# Tuning a minibinder against an Acidisoma response regulator

The target is a response regulator, or possibly one domain of it, from an unclassified Acidisoma: MLLVEDEAFISLLIQEAVTNLGCDIVGPTTTIAASIALLDVEQIDVALVDLALNGELCLPVADVLVDKGIPFAFVTGFGSEMLRGTRHADVPILSKPFSLPALAKLVRQLAADAAATVGEQPAS

The starting binder has 69 residues: SRPKLTRLLKKIRRTIREFRAPQELRELVFKLFEDEIEEVARLEGMDLEELKRRVREFIRRMIEIMQQQ

Co-folded model of the target and the binder:
Amino acid sequence: MLLVEDEAFISLLIQEAVTNLGCDIVGPTTTIAASIALLDVEQIDVALVDLALNGELCLPVADVLVDKGIPFAFVTGFGSEMLRGTRHADVPILSKPFSLPALAKLVRQLAADAAATVGEQPAS
Amino acid sequence: SRPKLTRLLKKIRRTIREFRAPQELRELVFKLFEDEIEEVARLEGMDLEELKRRVREFIRRMIEIMQQQ
């Protein structure tokens, strides 16, 4: 799992919870540039992406994830209204502050989506 | 972008994990790091009382995570 989150308190809580679910963490990354660079060189199955990273919308990372067919969700302390009318309008949202059950449910859904995608995209 | 804060939180996480600290010991865990918390606040320009509050909450939530299956 790629984790894109610039806030250390939240990042370390997510990392511990996700590792307990049996996922390996790639990153975490704290900038758009570092996230895109890592997506170019690492095998990423799923991602969690902070919607507002360092005061910027993390849409360039989301665009790369879509183009690569990688299932992902946004993490946000604000609503998803700004995503309306974009290609990301239907991306799942984890609202901050989040509960552990909500995070676990979302991670399990992303993992299921990744397994289905592998069955639909034969190796080139 | 706060490397000293990140290192401090990783040390706290490691201590909770290695000792399997229960919620009853969360204030003891906090006190073990109180001097480093004060130093990190000074060196990284953070409000000390706000940092203490956030670290206490981090300890509580981290113990909760580690107690779940």
């Amino acid at each position: 799992m790629l984790l894109v989150e610039d806030e250390a308190f939240i990042s370390l809580l997510i990392q511990e919870a996700v590792t307990n679910l049996g996922c390996d963490i790639v990153g975490p990354t704290t900038t758009i540039a570092a996230s895109i660079a890592l997506l170019d060189v690492e095998q990423i199955d799923v991602a969690l992406v902070d919607l507002a990273l360092n005061g910027e919308l993390c849409l360039p990372v989301a665009d790369v994830l879509v183009d690569k067919g990688i299932p992902f969700a946004f993490v946000t302390g604000f609503g998803s209204e700004m995503l309306r009318g974009t290609r990301h309008a239907d991306v799942p949202i984890l609202s901050k502050p989040f509960s552990l059950p909500a995070l676990a449910k979302l991670v399990r859904q992303l993992a299921a989506d990744a397994a289905a995608t592998v069955g639909e995209q034969p190796a080139s | 972008s706060r490397p000293k804060l990140t290192r401090l939180l990783k040390k706290i996480r490691r201590t909770i994990r290695e000792f399997r600290a229960p919620q009853e010991l969360r204030e003891l865990v906090f006190k073990l790091f109180e001097d480093e918390i004060e130093e990190v606040a000074r060196l990284e320009g953070m409000d000390l009382e706000e940092l203490k509050r956030r670290v206490r909450e981090f300890i509580r939530r981290m113990i909760e995570i580690m107690q779940q299956q």

The site combines target A8, F9, L12, L13, E16, A17, N20 and L100, all in helices, with loop residues E7, F98 and S99. The binder meets this largely hydrophobic surface with its first and third helices. All structures and outcomes here come from computation, not from experiment.

Each design mutates the template, meaning the best binder so far, beginning with the starting sequence.

## 1. Q67N

Problem: What happens when Q67N shortens a polar side chain near the end of the binder's third helix?

Solution: Computed binding is about the same. Neither amide makes a lasting contact with the target. Binder R61 picks up contact with target F98, but to no evident benefit, and the template stays.

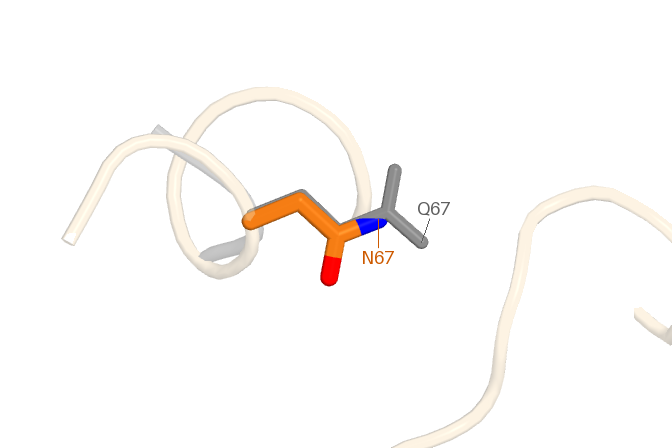
Q67N, with no target residue near enough to draw; close-ups show old side chains in gray, new ones in orange and target residues in blue. Dashes in these pictures mark polar contacts in a single prediction; only those that persist from model to model count as bonds in the text.

## 2. L5F

Problem: How does L5F, which puts an aromatic ring in the first helix, affect the design?

Solution: It underperforms badly in silico and is dropped. Binder L5 rests against target F9, whereas the mutant cannot be placed on the target with confidence. The larger, stiffer ring may not fit the space that leucine fills.

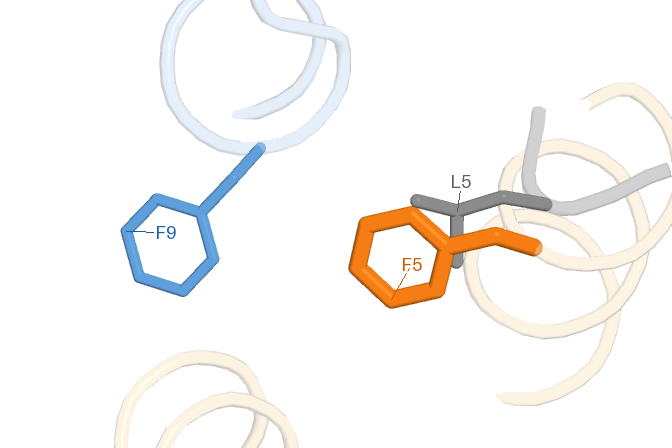
L5F beside target F9.

## 3. Q68M

Problem: Does Q68M, a hydrophobic swap in the binder's tail, change predicted binding?

Solution: The modelled interface holds level, so the template stays. Glutamine and methionine both lie against target L100, suggesting that a greasier side chain adds little at this edge.

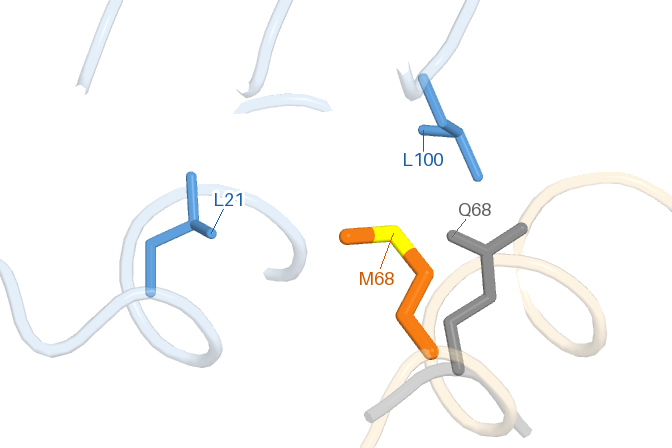
Q68M with target L21 and L100.

## 4. L9Y/R61I

Problem: What follows from L9Y/R61I, which alters both contacting helices?

Solution: The design is predicted to bind worse and is set aside. In the template, binder L9 nestles against target A8, F9 and L12, while binder R61 touches target L13 and hydrogen-bonds to the backbone of target F98. The mutant has no reliable placement. Tyrosine may crowd the patch, and isoleucine's side chain cannot make that hydrogen bond, but their effects cannot be separated.

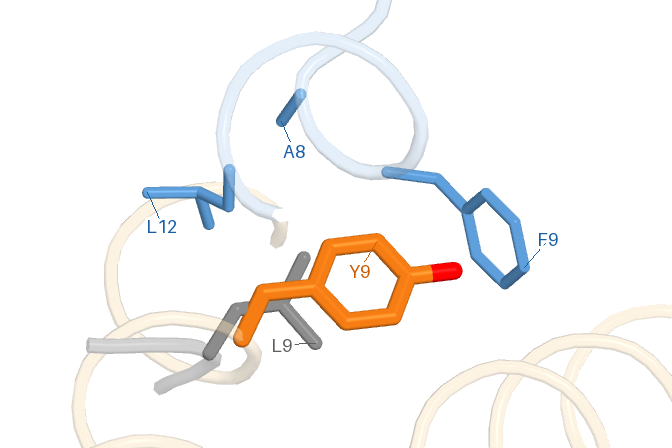
L9Y with target A8, F9 and L12.

## 5. R13D

Problem: What does reversing a charge in the first helix with R13D do?

Solution: Computed binding goes down, and the template stays. Binder R13 only grazes target L12, Q15 and E16, yet with aspartate the binder's position becomes uncertain. A plausible cause is repulsion from the acidic target E16.

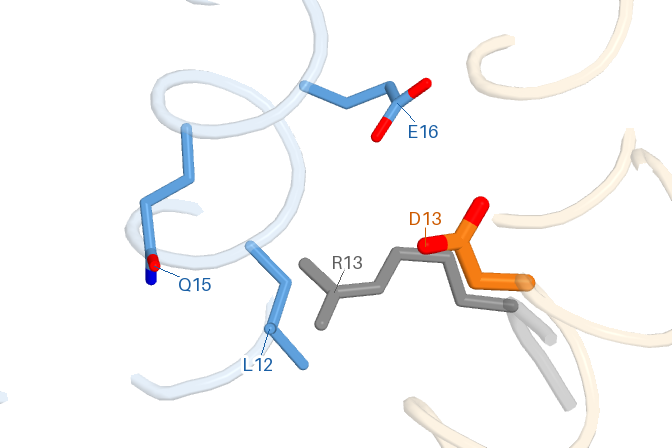
R13D with target L12, Q15 and E16.

## 6. E38R/V55T

Problem: How does E38R/V55T fare, with a charge reversal in the second helix and a new hydroxyl in the third?

Solution: It outperforms the template in silico and replaces it. Binder position 38 has no consistent target contact before or after, and T55 only brushes target F9, which V55 packs against. These contacts do not explain the gain. Added positive charge might suit this acidic target, but neither mutation is tested alone.

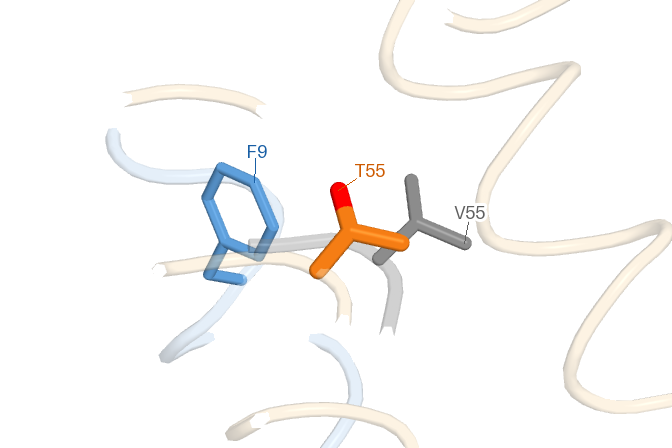
V55T beside target F9.

## 7. F33Y/D35A/M66I

Problem: What comes of F33Y/D35A/M66I, two mutations in the second helix and one in the third?

Solution: The modelled interface deteriorates, and none of the three is kept. Binder positions 33 and 35 stay clear of the target. I66 sits more firmly on target E16 than M66 does, and binder Q69 gains packing and a hydrogen bond with target N20. Added contacts evidently do not guarantee a better design, and they leave this loss unexplained.

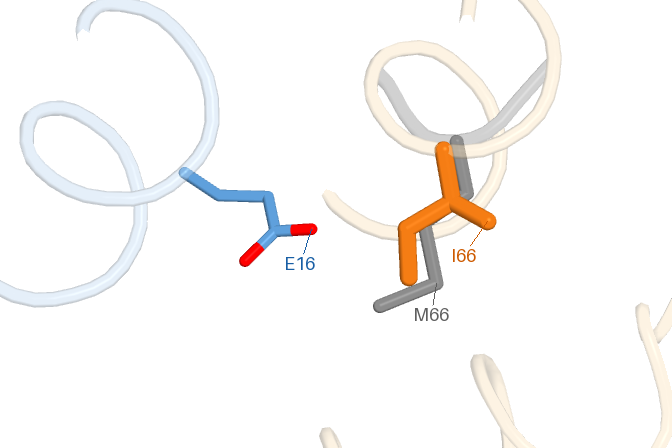
M66I beside target E16.

## 8. F33Y/E36D/Q67N

Problem: Do the conservative swaps F33Y/E36D/Q67N, in the second and third helices, make a difference?

Solution: Predicted binding is essentially unchanged, as is the template. None of these binder positions engages the target before or after. F33Y is tolerated here, making it a less likely cause of the previous loss.

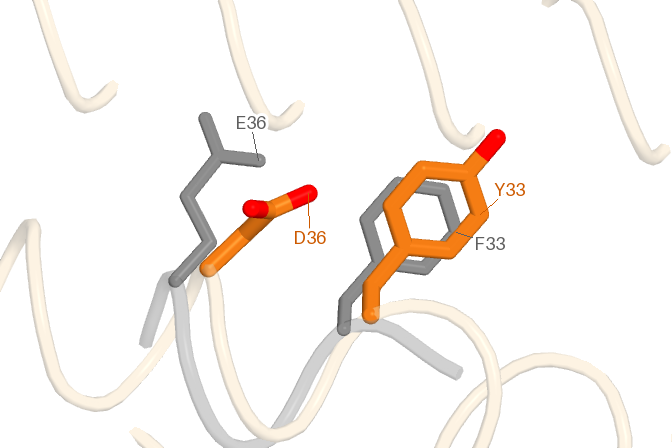
F33Y and E36D, with no target residue near enough to draw.

## 9. L51M/R54I

Problem: How does the third helix respond to L51M/R54I?

Solution: Computed binding drops sharply, and the pair is discarded. Binder L51 and R54 both press on target F9, and R54 also forms a salt bridge with target E7. No dependable complex emerges for the mutant. Isoleucine cannot supply the salt bridge, a likely cost, although L51M may contribute too.

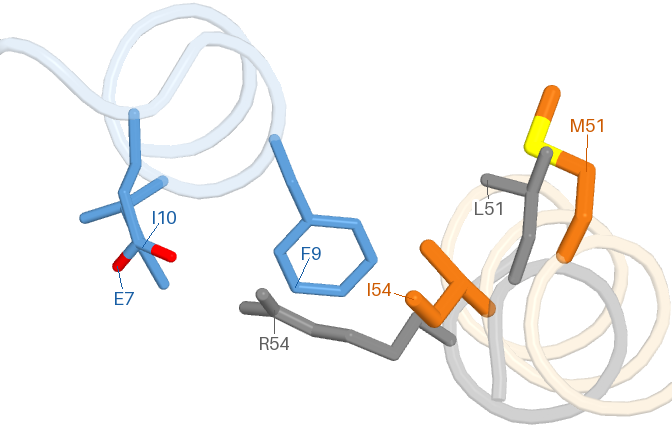
R54I and L51M with target E7, F9 and I10.

## 10. R17K/R54P/M66I

Problem: What is the effect of R17K/R54P/M66I, spanning the first and third helices?

Solution: This design is predicted to bind far worse, leaving the template in place. Binder R17 and R54 pair with target E16 and E7 respectively, while binder M66 skims target E16. The mutant finds no convincing position. Lysine keeps its charge, but proline loses one and tends to disrupt helices, so R54P is a reasonable, unproven suspect.

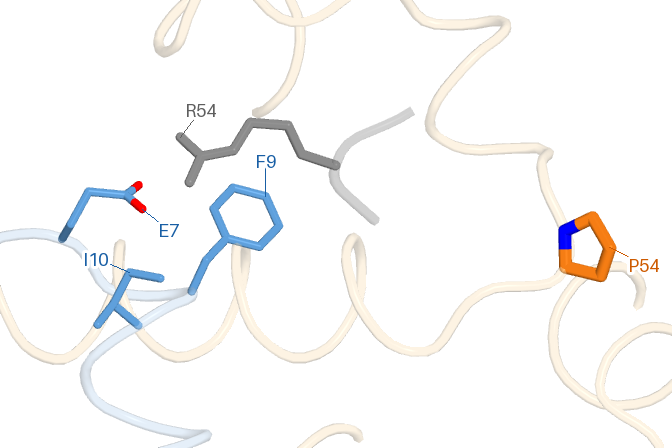
R54P with target E7, F9 and I10, the variant overlaid on the earlier design's pose.

## 11. R2H/F19E/T55F

Problem: Where does R2H/F19E/T55F lead, changing the opening loop and the first and third helices?

Solution: The modelled interface improves, and this becomes the template. Binder positions 2 and 19 have no regular target contact in either form. F55 packs against target F9, which T55 hardly reaches. Contact between the two rings could help, but the gain belongs to the three mutations together.

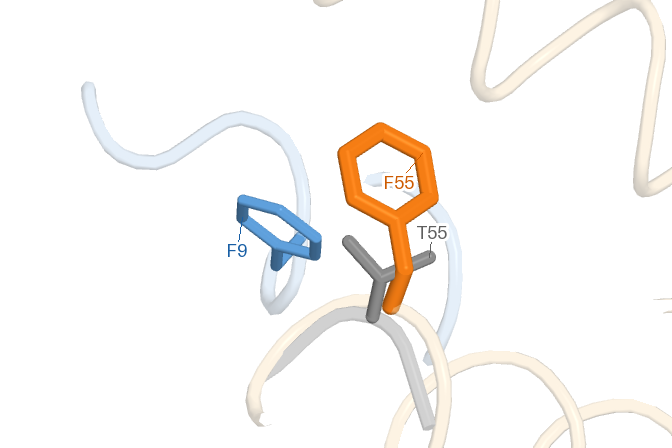
T55F beside target F9.

## 12. R54G

Problem: What happens when R54G alone removes a side chain from the third helix?

Solution: The design underperforms in silico, so binder R54 stays. Glycine loses the salt bridge to target E7 and nearly all contact with target F9. Arginine probably serves twice, pairing its charged tip with the acid and laying its stem on the ring. Glycine may also loosen the helix.

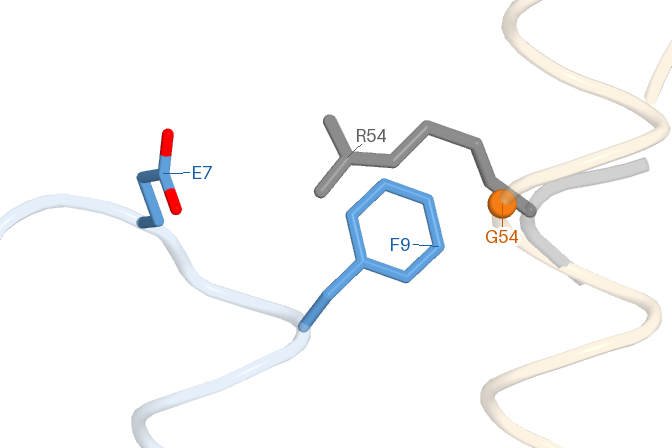
R54G with target E7 and F9.

## 13. D35A/F55T

Problem: How does D35A/F55T compare, removing a second-helix charge and restoring threonine at binder position 55?

Solution: Computed binding hardly moves, and the template keeps D35 and F55. Binder position 35 remains away from the interface, while T55 retains only slight contact with target F9. Unless D35A masks a loss, the ring at 55 is dispensable, which cautions against crediting it for design 11.

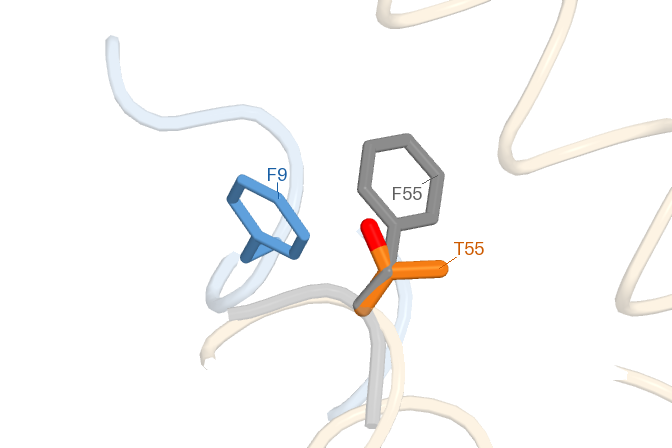
F55T beside target F9.

## 14. R7P/R54G/M66I

Problem: What results from R7P/R54G/M66I, with one mutation in the first helix and two in the third?

Solution: The modelled interface deteriorates severely, and the design is abandoned. In the template, binder R7 has no stable target contact, R54 holds target E7 and F9, and M66 lies on target E16. The mutant's placement is unreliable. R54G is costly even alone, but the further loss cannot be assigned to either companion.

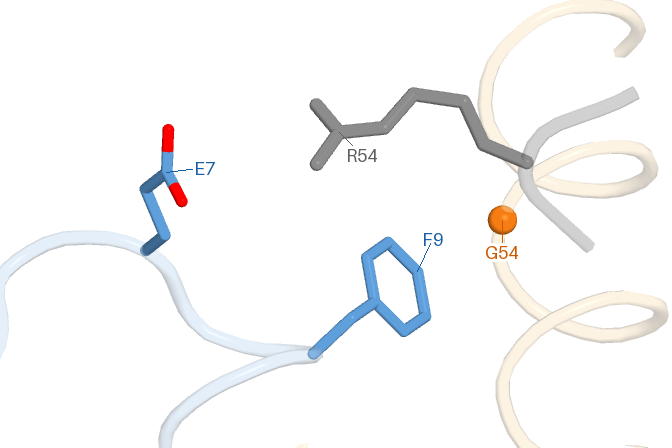
R54G with target E7 and F9.

## 15. T6M/R7P/L28A

Problem: What does T6M/R7P/L28A do, with two neighbouring mutations in the first helix and one in the second?

Solution: It is predicted to bind better and becomes the template. Binder M6 settles onto target A8 and L12, which T6 scarcely reaches, while binder positions 7 and 28 remain off the interface. Binder R13 gains a salt bridge with target E16, and target L12 gains contact with binder R13 and M62 while losing binder L9.

The longer, nonpolar methionine plausibly suits this patch, though no design isolates it. Proline is tolerated at 7, perhaps because it lies near the start of the helix.

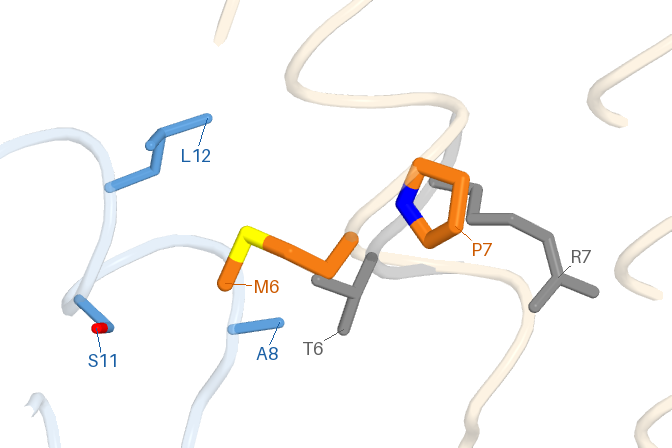
T6M and R7P with target A8, S11 and L12.

## 16. L25G

Problem: Does L25G matter, in the loop between the binder's first two helices?

Solution: Computed binding goes up, and the mutation joins the template. Neither residue makes persistent contact with the target, so the interface offers no explanation. Glycine might ease the turn between the helices.

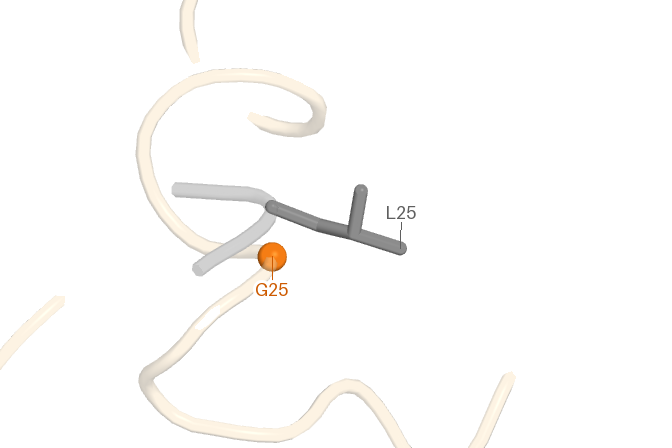
L25G, with no target residue near enough to draw.

## What this target wants

Design 16 is the best overall. It carries R2H/T6M/R7P/F19E/L25G/L28A/E38R/V55F and far outperforms the starting binder in silico, with a confidently predicted interface.

Its sequence is: SHPKLMPLLKKIRRTIREERAPQEGREAVFKLFEDEIREVARLEGMDLEELKRRFREFIRRMIEIMQQQ

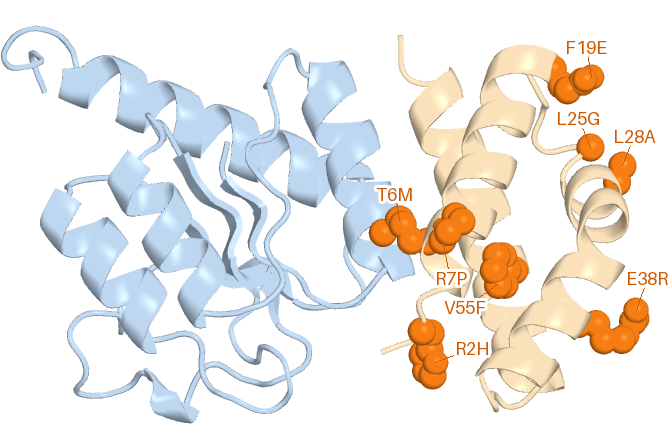
The final complex, with the target in pale blue, the binder in pale orange and side chains that differ from the start as orange spheres.

The predictions favor hydrophobic cover for target A8, F9, L12 and L13, supplied by binder L5, M6, L9, L51, F58 and M62. Binder I65 extends it to target A17 and L100. Several of these positions are never mutated, so their importance is inferred from contacts. Binder position 55 accepts phenylalanine or threonine.

Around that core, the models favor long, basic side chains. Binder R54, the best supported, pairs with target E7 while covering target F9. Binder R13 and R17 pair with target E16, and binder R61 hydrogen-bonds to the backbone of target F98.

The predictions argue against phenylalanine at binder position 5, aspartate at 13 and replacing R54. L9Y/R61I and M66I also warrant caution, although they are tested only in combinations. Finally, positions away from the target deserve attention, since a single loop glycine improves predicted binding without any steady contact of its own.